The binder covers a stretch of beta sheet on HigB, a toxin of a bacterial type II toxin-antitoxin system, along with neighbouring loops and the edge of a helix. This surface mixes hydrophobic and aromatic side chains with charged ones, most of them positive.

Target sequence: MRVIAKKILRDFWESHADCEQQLKAWFQEANKAEWKNPNEIKQEYPSASILNGNRIVFNIKGNNYRLIVKINYDYQMIWIRFIGTHSEYDKINATEI

The starting design, an 89-residue minibinder: QKYYEEKQIKKFKKKVFKLIDEMDEADDENLESLLEKLEELLREVEEQAKYYKKDGPYYYKIKILIELLEELIEEAEEEIRREERRQQQ

Predicted structure:
């Protein structure tokens, strides 16, 4: 699927080196993937949370980091909405960001 | 006639995906220019959609493309707001 924008991920892992490898691995998997629905994602990432508005929350490096994406399954596109620490995630509204 | 609408939709899709490529590589300097290009393309697609037979197969295809453009515009606008908030810190 097409992931937009890689820059937001790269900027984050350049300032948070401990998640670089897992975030890069997620990015490579997402680019290769052809997910048709949220259940296919949940099968591959059992700890992911399915939210309203075609949003998925991924856990990166255990529970240390949260990645929120919005997915357009018709066009096979993934929008990066948020990447941050668990505490930063607790301060935002995941369904509105 | 059927080739005209099909060719036009293919042309518009190519333009949209080119702008998506630019969005993926955009930095802070380019985001506003990219937003202008997206808005201009949306206006062009909307203008041409007026000539499509309502509820025909090409009408639905061009409406889906309009919806994608609107989503891209929202994403570009949100990224501009995020960058403005970052600069306030």
């Amino acid at each position: 699927m097409r992931v937009i924008a890689k820059k937001i991920l790269r900027d984050f892992w350049e300032s948070h080196a401990d998640c670089e490898q897992q975030l890069k691995a997620w990015f490579q998997e997402a680019n290769k993937a052809e997910w048709k629905n949220p259940n296919e994602i949940k099968q591959e990432y059992p700890s992911a949370s399915i939210l309203n508005g075609n949003r998925i929350v991924f856990n990166i490096k255990g529970n240390n980091y949260r990645l929120i994406v919005k997915i357009n399954y018709d066009y096979q596109m993934i929008w990066i909405r948020f990447i941050g620490t668990h505490s930063e995630y607790d301060k935002i509204n995941a369904t509105e960001i | 006639q059927k080739y005209y609408e099909e060719k036009q939709i293919k042309k518009f899709k190519k333009k949209v995906f080119k702008l998506i490529d630019e969005m993926d590589e955009a930095d802070d300097e380019n985001l506003e220019s990219l937003l202008e290009k997206l808005e201009e393309l949306l206006r062009e697609v909307e203008e041409q959609a007026k000539y499509y037979k309502k509820d025909g197969p090409y009408y639905y295809k061009i409406k889906i493309l309009i919806e994608l453009l609107e989503e891209l515009i929202e994403e570009a606008e949100e990224e501009i707001r995020r960058e403005e908030r970052r600069q306030q810190q």

Helix 1 of the binder meets the target's Arg2, Ile4 and Met77, while helix 3 runs past the target's Tyr75, Trp79 and Arg81. All structures and outcomes here are computed predictions, and none has been confirmed by experiment. Each mutant is compared with the parent sequence, meaning the best design so far.

## Asp24Glu

Asp24Glu, in helix 1, leaves the modelled interface about as good as before and is not kept. Both acids form a salt bridge with the target's Arg2 and a hydrogen bond to its Lys6 backbone. The longer glutamate also rests against target Arg2 and Ile4, to no evident benefit.

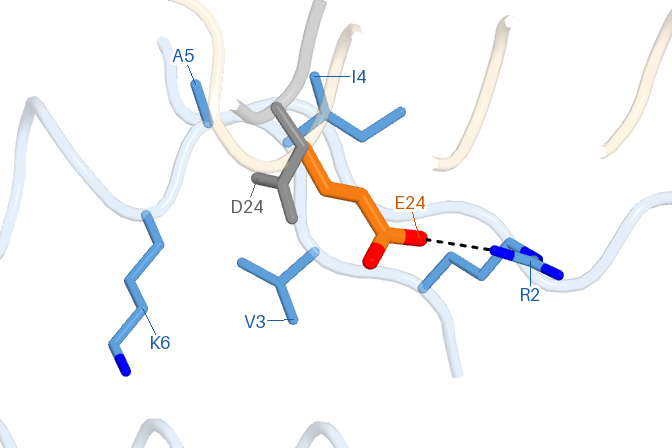
Asp24Glu beside target residues Arg2 to Lys6, with the old side chain in gray, the new one in orange and the target's residues in blue. The close-ups each come from a single predicted structure, whose polar contacts are dashed; the text goes by what most predictions agree on, which may be fewer bonds.

## Glu71Arg

Reversing a charge in helix 3 with Glu71Arg has a neutral predicted effect, so the parent sequence stays. Glutamate hydrogen bonds to the target's Asn72 and Trp79, whereas arginine lies against target Arg81 despite their like charges. The binder shifts and makes new contacts with target Tyr75, which may offset the lost bonds.

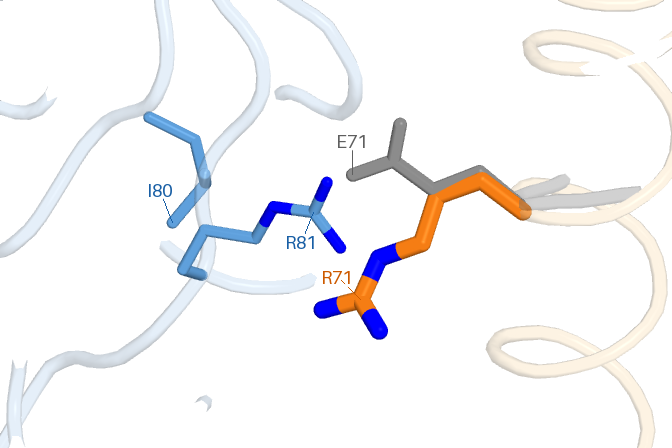
Glu71Arg near target Ile80 and Arg81, with the old binder laid onto the new pose.

## Leu72Glu

With Leu72Glu, the modelled interface deteriorates, and the mutation is dropped. This helix 3 leucine sits against the target's Trp79, and the mutant can no longer be placed on the target with confidence. Burying a charge against an aromatic ring is a plausible cause, though there are no reliable new contacts to inspect.

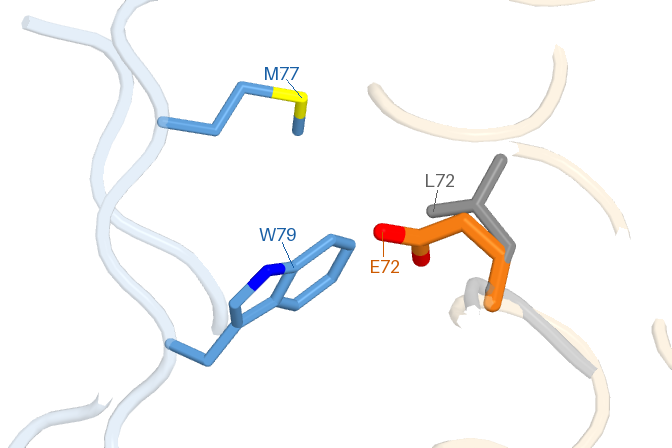
Leu72Glu laid onto the earlier design's pose, beside target Met77 and Trp79.

## Ile64Lys

Ile64Lys, in helix 3, is expected to help and enters the parent sequence. Isoleucine simply leans on the target's Tyr75. Lysine preserves that contact, adds a backbone hydrogen bond with the same tyrosine and forms a salt bridge with target Asp74. A long hydrocarbon stem with a charged tip seems well suited to a loop where a ring and an acid sit side by side.

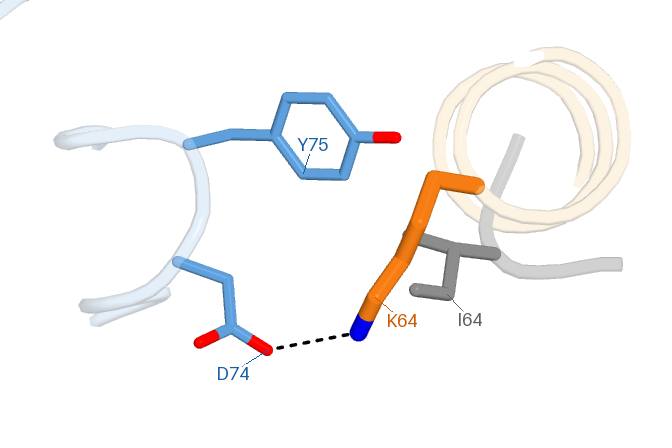
Ile64Lys next to the target's Asp74 and Tyr75.

## Lys13Glu

The Lys13Glu mutant is superior by the score and is carried forward. Lysine at this helix 1 position has no lasting contact with the target, but glutamate hydrogen bonds to target Tyr75. The binder's Phe17 also settles against that ring, so the gain may come from enclosing the tyrosine more fully.

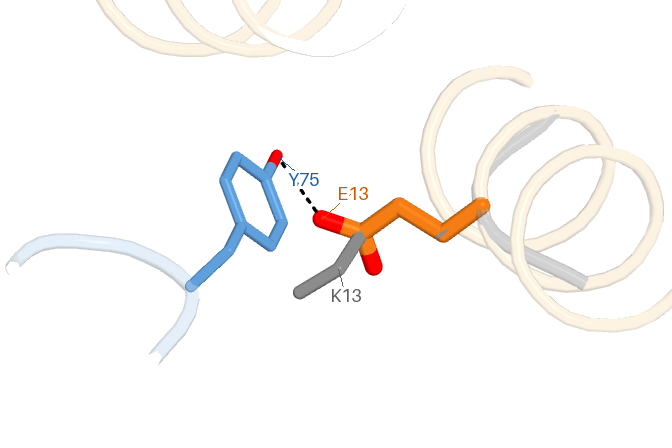
Lys13Glu and target Tyr75, with the old binder superimposed on the new pose.

## Ile80Val

The predicted effect of Ile80Val is negative, and isoleucine stays. Neither side chain makes a persistent contact with the target, so the contacts do not explain the result. Valine's weaker preference for helices could matter here in helix 3, but that is conjecture.

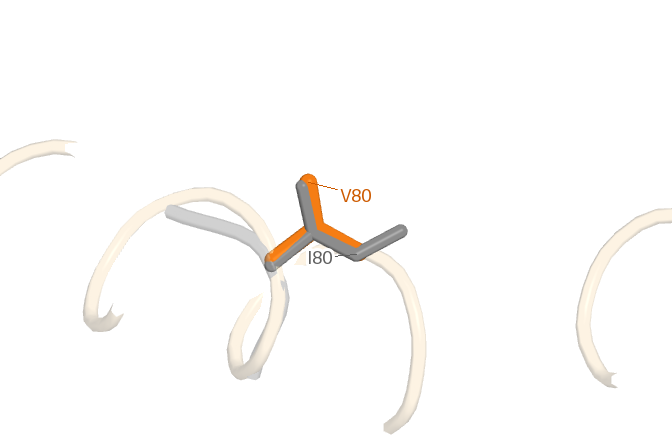
Ile80Val, with no target residue close enough to be drawn.

## Asp24Ser

Asp24Ser makes the design far less likely to bind, by the model, and is rejected. Aspartate pairs with the target's Arg2, while the small, neutral serine only grazes target Val3 to Lys6. Other contacts go too, including the hydrogen bond from binder Glu13 to target Tyr75. Since glutamate was tolerated here, the negative charge is probably what counts.

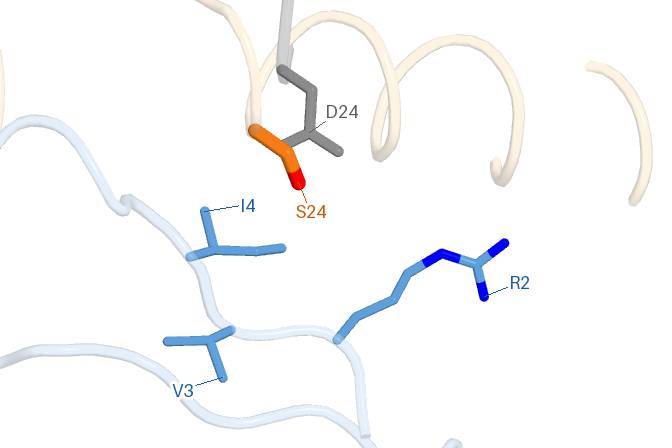
Asp24Ser alongside target Arg2, Val3 and Ile4.

## Ile20Gln

The modelled interface deteriorates sharply with Ile20Gln, leaving the parent sequence unchanged. From helix 1, isoleucine nestles against the target's Arg2 and Met77. Glutamine still reaches Arg2 but trades Met77 for target Ile4. The likely problem is a polar amide in hydrophobic surroundings, where it gives up water without gaining a hydrogen bond to the target.

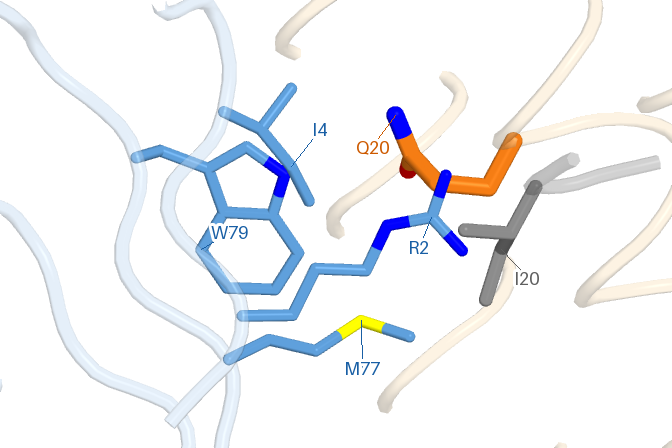
Ile20Gln among the target's Arg2, Ile4, Met77 and Trp79.

## Glu71Asp

Glu71Asp comes out about level by the score and is not adopted. The shorter acid still hydrogen bonds to target Asn72 and touches target Trp79, but exchanges its hydrogen bond to that tryptophan for a salt bridge with target Lys70. Binder Glu74 also pairs with target Arg55. Gains and losses appear to cancel.

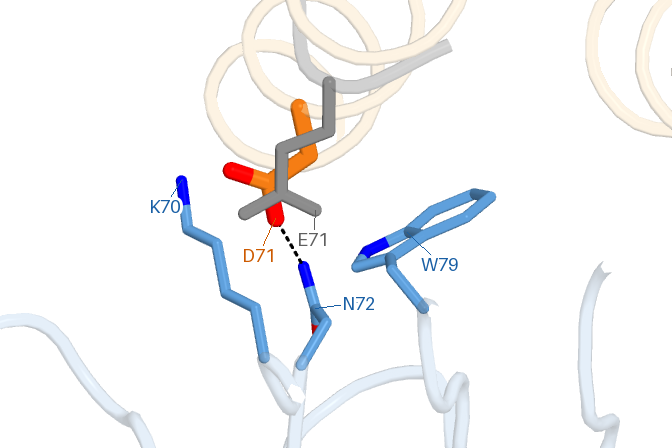
Glu71Asp with target Lys70, Asn72 and Trp79.

## Glu75Met

With Glu75Met, in helix 3, the modelled interface improves greatly, and this mutant becomes the parent sequence. Glutamate forms a salt bridge with the target's Arg81 while lying against its Ile4 and Trp79. Methionine gives up the bridge and fits against target Trp79, Ile80 and Arg81. Nearby, binder Ile20 gains contact with target Ile4, and binder Leu68 with target Trp79. On this largely hydrophobic patch, a flexible nonpolar chain is apparently worth more than a charge pair.

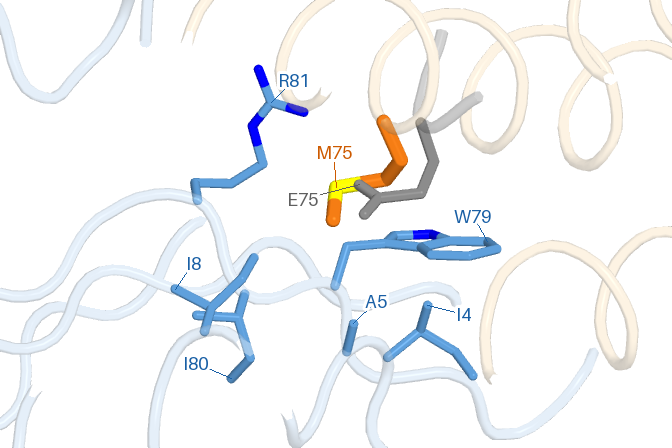
Glu75Met amid target residues including Ile4, Trp79, Ile80 and Arg81.

## Leu65Val and Glu71Ile

Together, Leu65Val and Glu71Ile are expected to hurt a great deal, and the pair is discarded. Binder position 65 only brushes the target's Tyr75 with either side chain. At position 71, isoleucine still touches target Trp79 but cannot make glutamate's hydrogen bonds to it and to target Asn72. Losing polarity is a reasonable suspect, since aspartate and arginine were both tolerated, but this mutant does not separate the two helix 3 changes.

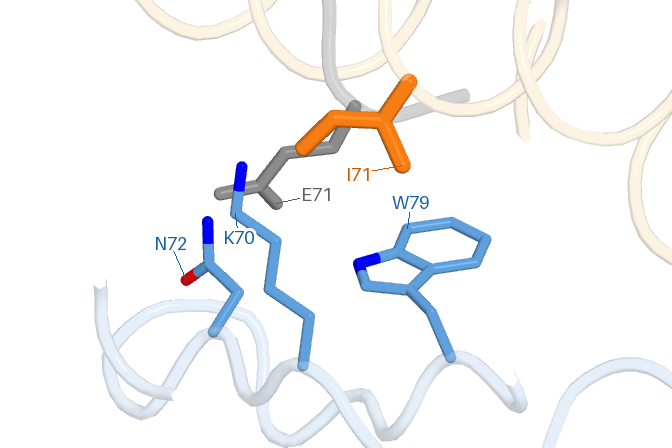
Glu71Ile facing target Lys70, Asn72 and Trp79.

## Leu68Phe

Leu68Phe is far inferior by the score, so leucine remains. From helix 3, leucine spans the target's Tyr75 and Trp79, whereas phenylalanine touches its Tyr75 and Met77. Meanwhile Tyr75 loses its hydrogen bond with binder Glu13 and its contact with binder Phe17. The bulkier ring may be crowding the arrangement around the tyrosine.

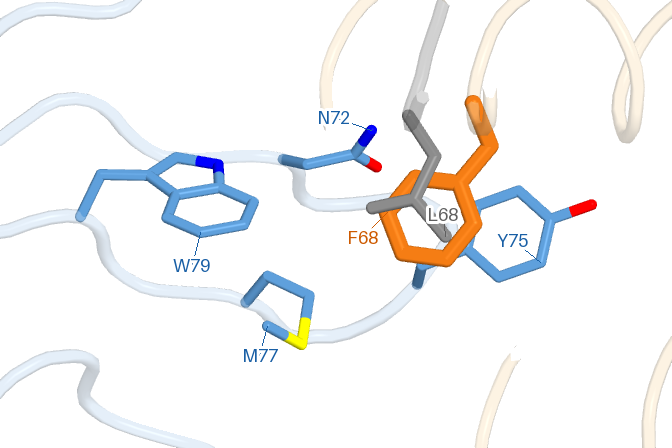
Leu68Phe beside target Asn72, Tyr75, Met77 and Trp79.

## Leu65Val and Glu79Leu

A mutant combining Leu65Val and Glu79Leu is more likely to bind, by the model, and both mutations are kept. Binder position 65 again stays at the fringe of target Tyr75. Farther along helix 3, glutamate at 79 hardly reaches the target's Ile8, while leucine sits against both Ile8 and target Ala5. The added hydrophobic contact could explain the gain, although neither mutation is tested alone.

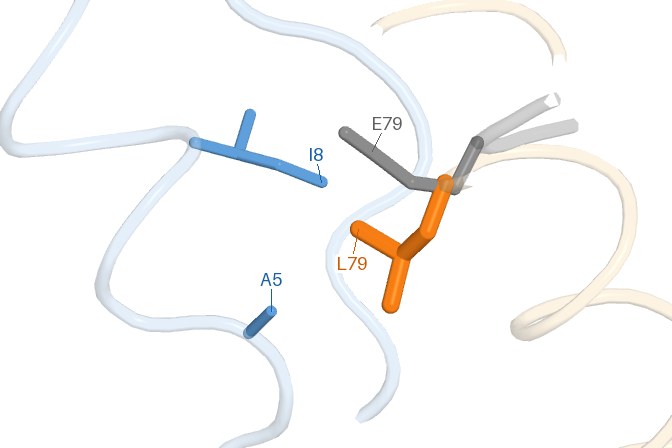
Glu79Leu near the target's Ala5 and Ile8.

## Leu79Arg

Leu79Arg has a negative predicted effect and is set aside. Arginine holds on to the target's Ile8 but loses leucine's contact with target Ala5. A compact nonpolar side chain presumably matches these two hydrophobic residues better than a long, charged one.

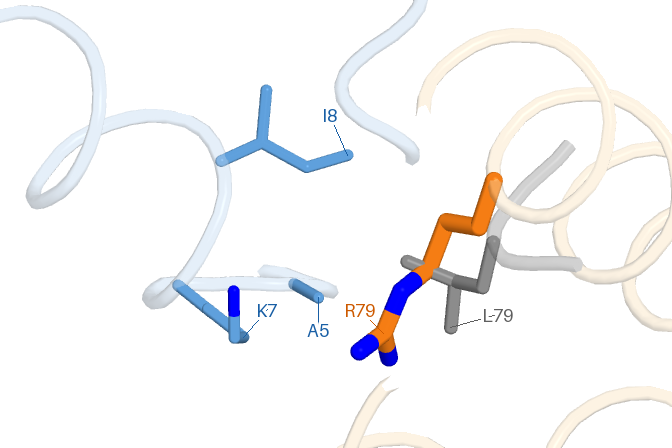
Leu79Arg with target Ala5, Lys7 and Ile8.

## Glu74Lys

Glu74Lys, in helix 3, is expected to hurt, and the parent sequence stands. Glutamate forms a salt bridge with the target's Lys70 and rests on its Arg81. Lysine loses the bridge and scarcely meets that arginine, and binder Glu71 loses its hydrogen bond to target Asn72. Another positive charge is probably unwelcome on this basic part of the target.

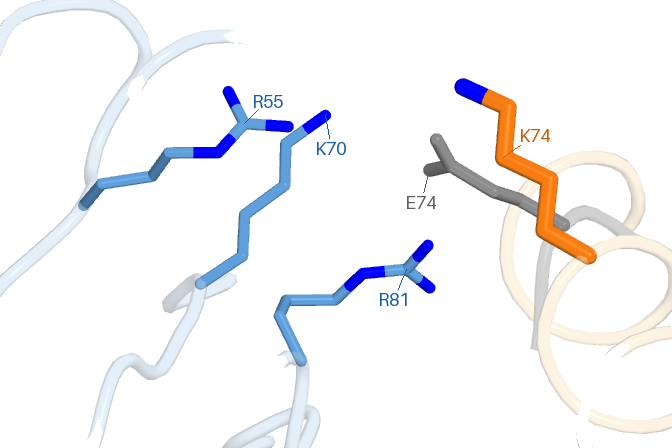
Glu74Lys near target Arg55, Lys70 and Arg81.

## Asp24Ser on the current parent sequence

Tried in this newer background, Asp24Ser is again far inferior by the score and is not kept. The salt bridge with target Arg2 gives way to glancing contacts with target Val3 to Lys6, and binder Glu13 lets go of target Tyr75. The changes made to helix 3 in the meantime do not seem to compensate for the missing acid.

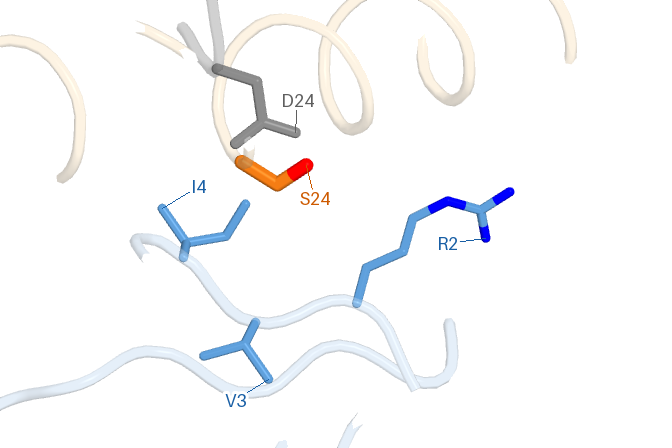
Asp24Ser next to the target's Arg2, Val3 and Ile4.

## What this target wants

The best design carries Lys13Glu, Ile64Lys, Leu65Val, Glu75Met and Glu79Leu. It is far superior to the start by the score, and its interface is predicted with confidence.

Final sequence: QKYYEEKQIKKFEKKVFKLIDEMDEADDENLESLLEKLEELLREVEEQAKYYKKDGPYYYKIKKVIELLEELIEMAEELIRREERRQQQ

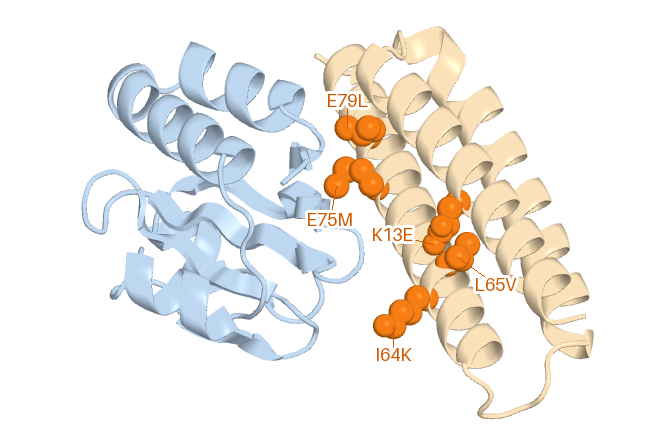
The final complex, with the target in pale blue, the binder in pale orange and the side chains that differ from the start as orange spheres.

The predictions favor a hydrophobic centre, with binder Ile20, Leu68, Leu72 and Met75 covering the target's Ile4, Tyr75, Met77 and Trp79. Binder Leu79 extends that cover to target Ala5 and Ile8.

Around the centre, they favor polar side chains with matching partners: an acid at binder position 24 for target Arg2, glutamate at 13 for target Tyr75, lysine at 64 for target Asp74, and glutamate at 74 for target Lys70. Binder position 71 accepts several charged residues, while isoleucine there is suspect.

By the same predictions, the things to avoid in the binder are polar or charged residues at 20, 72, 75 and 79, a bulky ring at 68, a positive charge at 74 and loss of the acid at 24. Even trimming the binder's Ile80, away from the interface, is expected to hurt.